Designing an antibody against a bacterial phycobilisome protein

The target is a bacterial phycobilisome protein, possibly a single domain of it.

Target sequence: MLQSSQLQTLRSRYLQLTNQTLPDLAKTRAFSVRFNHCFQRIILDNLFQTCWYEALESKTPAYQQLSTSQLEAAIDLAEAIIEQPDEYLNQLNDNSLRWRGHKN

The site spans helices and loops, mixing aromatic side chains with polar and positively charged ones. The binder is an antibody Fv with two chains, VH and VL.

Starting design: VH: QVQLVESGGGVVKPGGSLRVSCVVSGFIFSEYNMHWVRQAPGKGLEWVSSIGLFGEETNYAESVKGRFTISRDNAKNSLYLQMNSLRAEDTAVYYCARFGDDSYNIEALDPWGQGTLVTVSS VL: QAVVTQPPSVSGAPGQRVIISCTGSGSNIGAGDYVHWYQQLPGTAPKLLIYGNNKRPSGVPDRFSGSKSGTSASLAITGLQAEDEADYYCQSLGGNSRAVFGGGTKLTVL

All structures and binding effects described here are computed, and none has been measured. Numbering is sequential along each chain. Antibody residues carry VH or VL, and residues without a chain name belong to the target.

At the start, VH E31 forms a salt bridge with R100, VH N33 hydrogen-bonds to N36, and VH F99 rests against F35 and H37. Each new design is made from, and compared with, the best so far, called the working design.

What does VH E57->R + VH E107->N do? It is predicted to weaken binding greatly. VH E57 only grazes N19 and N36, whereas VH E107 lies against R34 and F35 and hydrogen-bonds to the R34 backbone. The mutant cannot be placed reliably. Losing negative charge near an arginine may matter, but the two mutations cannot be judged separately.

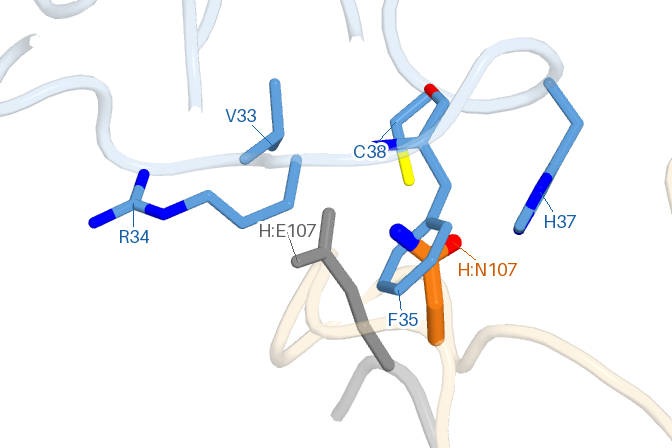
VH E107->N is overlaid on the earlier pose near R34 and F35, with the old side chain gray, the new one orange and target residues blue. Only one of the repeated predictions is pictured each time, with dashes for its possible hydrogen bonds; some don't hold up in repeat predictions, and the text doesn't count them.

How does VH L53->N + VL G32->R fare? This design is predicted to bind more tightly. VH N53 keeps the leucine's contact with H37 and adds a hydrogen bond to Q40. Where glycine had no steady contact, VL R32 hydrogen-bonds to the K27 backbone and, through its own backbone, to R34. Either mutation could supply the gain, and both enter the working design.

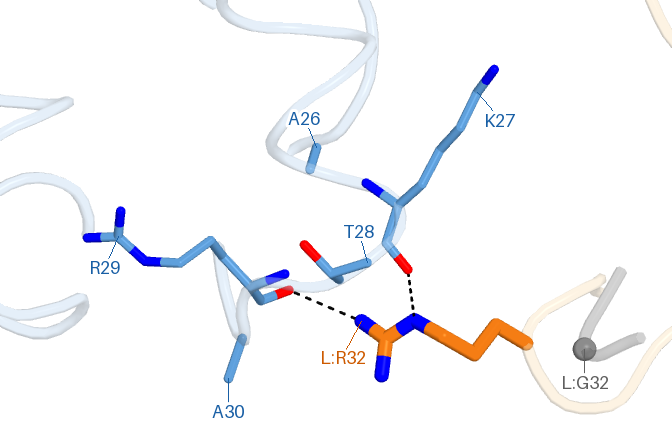
VL G32->R is shown near K27, T28 and R29, with the old binder overlaid on the new pose.

What follows from VH E31->D + VH N53->L? Predicted affinity falls sharply, and no dependable pose emerges. VH E31 reaches both W52 and R100, which the shorter aspartate may be unable to do. Returning to leucine also removes the amide that bonds to Q40.

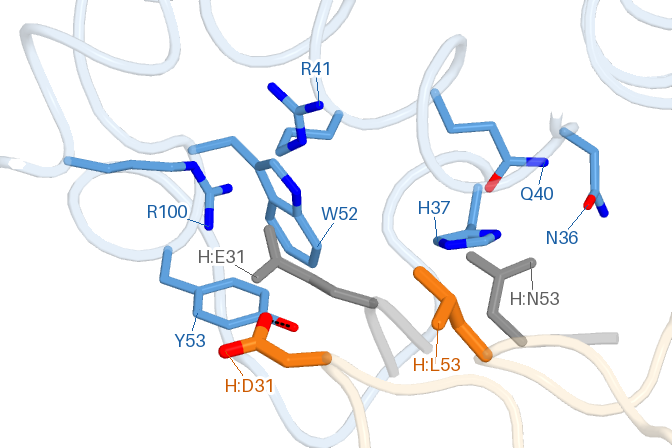
VH E31->D + VH N53->L is shown with H37, Q40, W52 and R100.

What about VH D102->S + VL Y34->P? The pair is expected to hurt. VH S102 brushes V33 and C38, as lightly as the aspartate brushed L97 and H102. VL P34 still touches R34, but VH E107 no longer packs there. New hydrogen bonds appear elsewhere, so the contacts give no clear explanation.

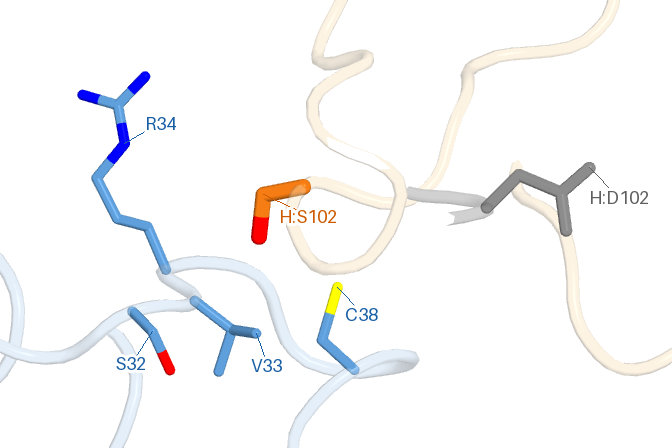
VH D102->S is shown near V33 and C38, with the old binder overlaid on the new pose.

How does VH S30->R compare? By the model, it is less likely to bind. The serine's hydrogen bond to the S58 backbone gives way to arginine packing against W52, Y53 and S58. Hydrogen bonds form elsewhere, but VH I28, VH E57 and VH E107 lose packing, suggesting that the bulkier residue disturbs the wider fit.

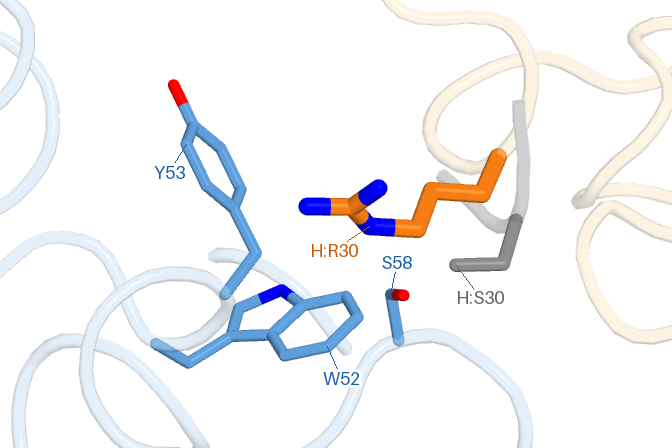
VH S30->R appears beside W52, Y53 and S58.

What happens with VH N33->E + VH E56->A? The design is predicted to bind much more weakly, and its placement is uncertain. In the working design, VH N33 hydrogen-bonds to N36 and H37, and VH E56 to Y63. A longer, charged residue may fit the first spot poorly, while alanine has no polar side chain for the second.

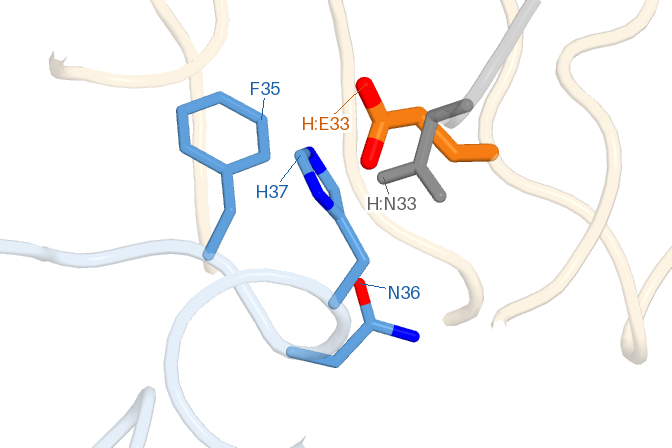
VH N33->E is drawn with F35, N36 and H37.

Where does VH F54->I + VH D102->L lead? Predicted affinity rises. VH I54 keeps Y63 and trades the phenylalanine's contacts with Q40 and P61 for L15. VH L102 replaces a scarcely engaged aspartate and nestles against H37, C38 and R41. That nonpolar packing is a plausible benefit, though it is not tested alone. Both mutations are carried forward.

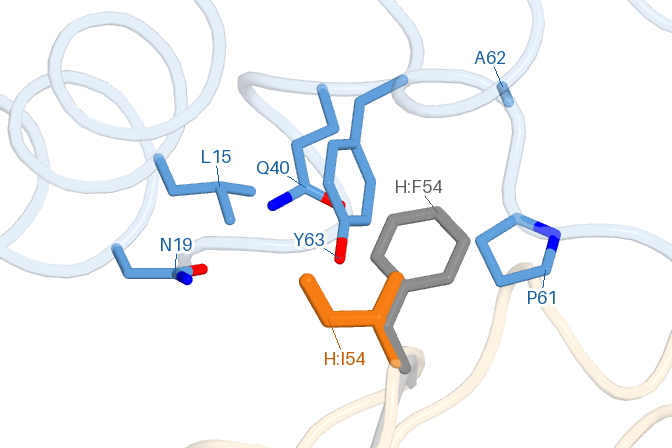
VH F54->I is shown among L15, Q40, P61 and Y63.

What does VH N33->T + VH E57->F bring? It is expected to hurt badly. VH T33 touches F35 instead of bonding to N36 and H37, and VH F57 meets A26, R34 and F35 instead of N19. The pose shifts, and VL R32 loses its bonds to the K27 and R29 backbones. The new packing apparently cannot replace these polar anchors.

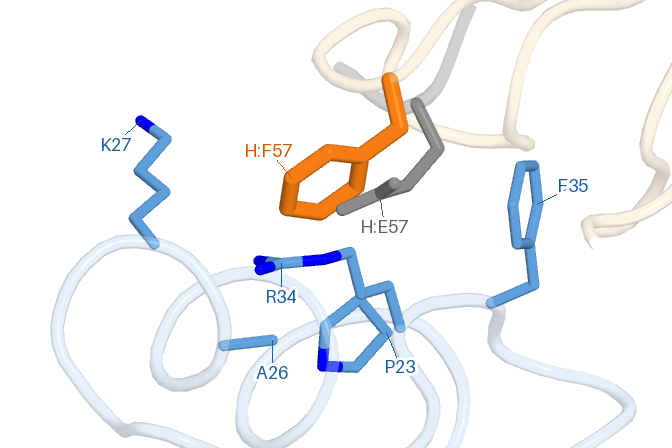
VH E57->F is shown near A26, R34 and F35, with the old binder overlaid on the new pose.

And VH N33->Y on its own? Predicted affinity falls steeply, with no trustworthy pose. The asparagine hydrogen-bonds to N36 and H37 and sits against the histidine. A tyrosine ring is probably too large to preserve that close polar fit.

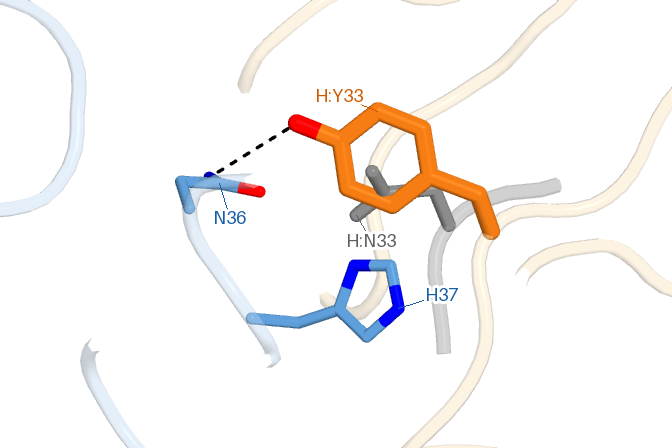
VH N33->Y appears next to N36 and H37.

What is the effect of VH I54->Y? It is predicted to strengthen binding. Tyrosine retains the isoleucine's contacts with L15 and Y63 and adds Q40 and P61, while VH E107 regains its packing against R34. The broad ring seems to cover this patch more fully than a branched side chain. VH Y54 joins the working design.

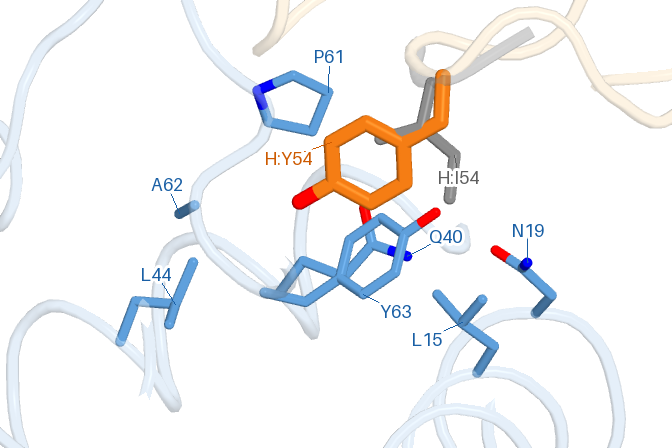
VH I54->Y is drawn with L15, Q40, P61 and Y63.

How does VH Y54->M fare? The model makes it far less likely to bind. Methionine reaches L15 and Y63 but misses Q40 and P61. Farther away, VH F99, VH N105 and VH E107 also lose contacts. A flexible chain may seat the antibody less firmly than a rigid ring.

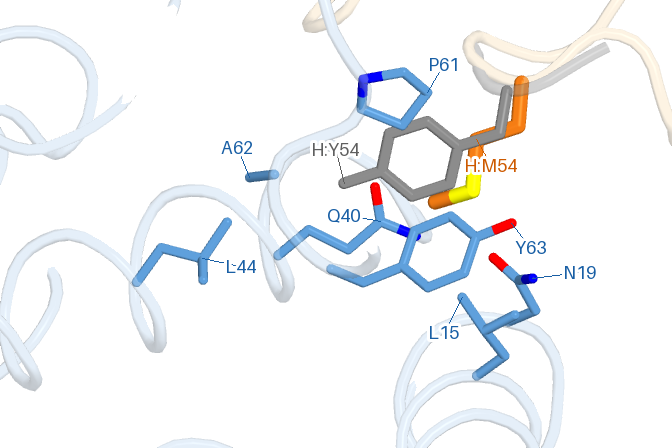
VH Y54->M is shown among L15, Q40, P61 and Y63.

What comes of VH Y54->F + VH E107->D? The pair is predicted to weaken binding substantially. Lacking the hydroxyl, VH F54 loses L15. The shorter VH D107 keeps F35 but gives up the glutamate's packing and salt bridge with R34, which now lies close to the like-charged VL R32. Both mutations are chemically conservative, yet either loss of reach could be costly.

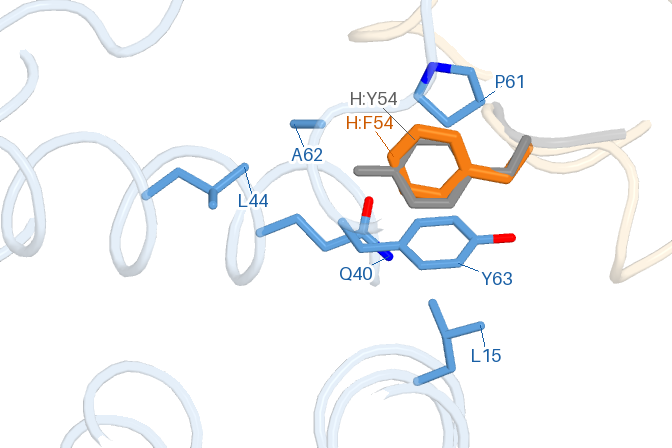
VH Y54->F appears with L15, Q40, P61 and Y63.

What about VH E56->H + VH E57->Y? This design is predicted to bind far more weakly. Both glutamates meet N19, the first by a hydrogen bond and the second by packing. Rings may suit that polar spot poorly, but without a reliable pose the cause stays open.

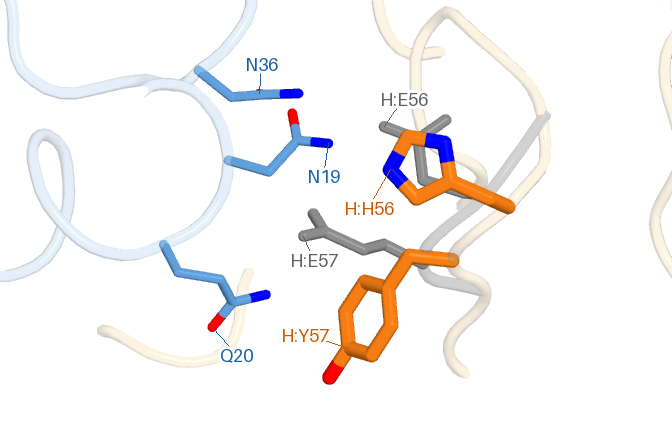
VH E56->H + VH E57->Y is overlaid on the earlier pose near N19, Q20 and N36.

What does VL N96->I do? It is expected to hurt. The asparagine only skims F35, and the isoleucine makes no lasting contact. VH E107 loses its packing against R34, but that also happens in an earlier design that improves, so the contacts do not settle the reason.

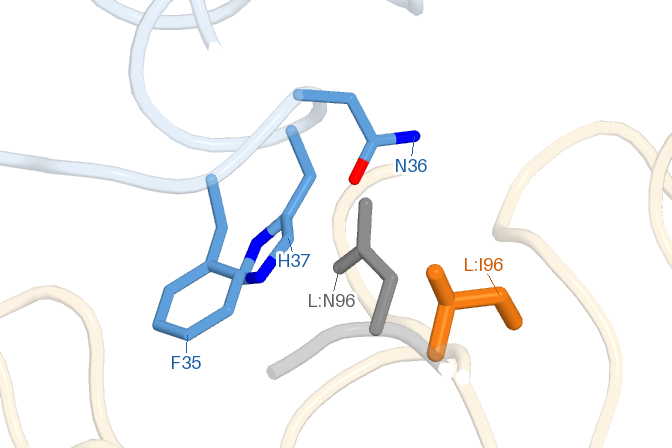
VL N96->I is drawn with F35, N36 and H37.

How does VH F99->I compare? Predicted affinity falls a long way. Phenylalanine spans F35 and H37, while isoleucine touches only H37. VH N105 also loses its bond to the S32 backbone, and VH E107 its packing against R34. Bridging the two target rings probably takes a broad aromatic side chain.

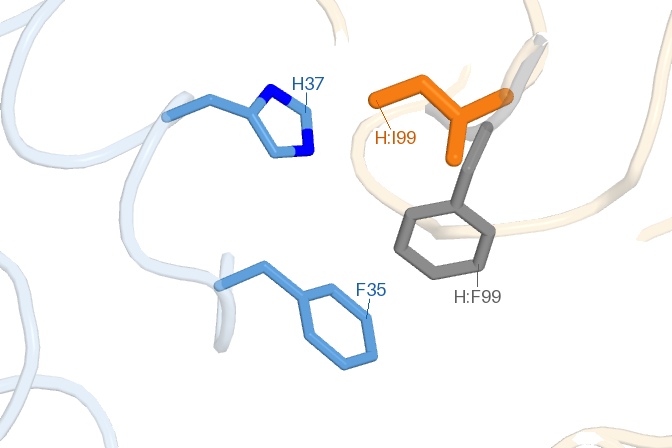
VH F99->I appears beside F35 and H37.

What happens with VH Y54->S + VH N105->S? By the model, binding becomes much less likely. Of the patch that tyrosine covered, VH S54 merely grazes Y63. VH S105 lies loosely by S32 and V33, without the asparagine's bond to the S32 backbone. Serine looks too short in both places, though the share of each is unknown.

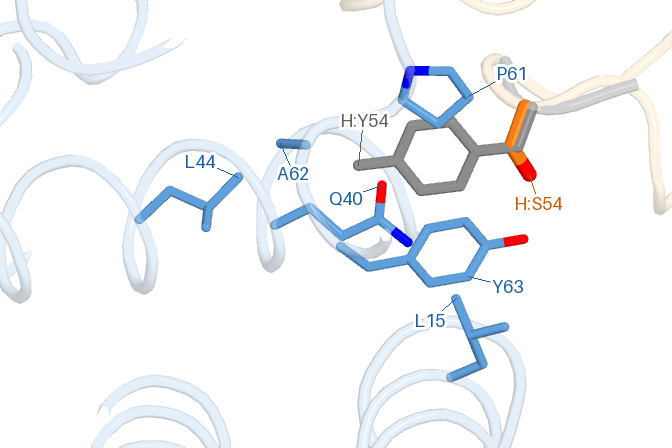
VH Y54->S is shown among L15, Q40, P61 and Y63.

Where does VH E31->Y lead? It is predicted to weaken binding severely, leaving no convincing pose. The glutamate hydrogen-bonds to W52 and pairs with the positive charge of R100. Tyrosine cannot supply that salt bridge, and its ring may crowd the site.

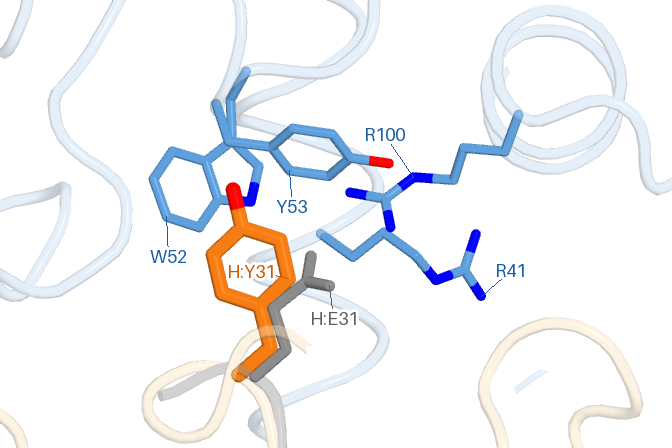
VH E31->Y is overlaid on the earlier pose near W52, Y53 and R100.

What follows from VH N53->T + VH N105->K? The pair is expected to hurt greatly, and the antibody cannot be positioned with confidence. VH N53 hydrogen-bonds to N36 and Q40, and VH N105 to the S32 backbone. Threonine may lack the reach, while lysine brings length and positive charge to an arginine-bearing surface.

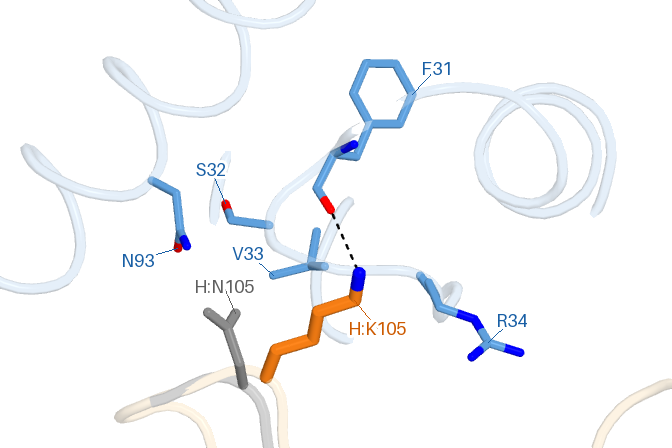
VH N105->K is drawn with S32, V33 and R34.

The best design overall carries VH L53->N + VH F54->Y + VH D102->L + VL G32->R. It is predicted to bind far more tightly than the starting design, and its interface is modelled with confidence.

Final design: VH: QVQLVESGGGVVKPGGSLRVSCVVSGFIFSEYNMHWVRQAPGKGLEWVSSIGNYGEETNYAESVKGRFTISRDNAKNSLYLQMNSLRAEDTAVYYCARFGDLSYNIEALDPWGQGTLVTVSS VL: QAVVTQPPSVSGAPGQRVIISCTGSGSNIGARDYVHWYQQLPGTAPKLLIYGNNKRPSGVPDRFSGSKSGTSASLAITGLQAEDEADYYCQSLGGNSRAVFGGGTKLTVL

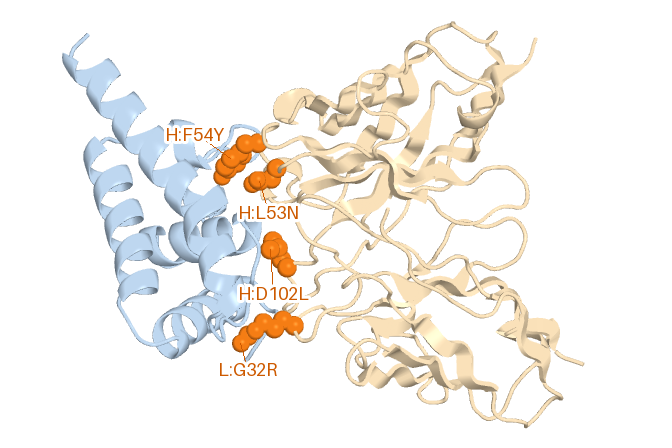
The whole final complex shows the target in pale blue, the binder in pale orange and side chains that differ from the start as orange spheres.

The predictions favor aromatic side chains in two places: tyrosine at VH 54, covering L15, Q40, P61 and Y63, and phenylalanine at VH 99, bridging F35 and H37. Single mutations support both. They also favor glutamate at VH 31 to reach W52 and R100, and a compact asparagine at VH 33 against N36 and H37.

Other preferences rest on paired mutations and are less certain. These are glutamate at VH 107 for R34, asparagine at VH 53 for N36 and Q40, and asparagine at VH 105 for the S32 backbone. Leucine at VH 102 against R41, arginine at VL 32 toward the K27 backbone, and glutamates at VH 56 and VH 57 beside N19 complete the set.

The predictions argue against shortening or neutralizing the salt-bridging glutamates, replacing the two aromatic anchors with non-aromatic residues, and putting bulky side chains at VH 30, VH 31 or VH 33. In the model, this target rewards rings where there is a broad patch to cover, and polar groups of well-matched length around them.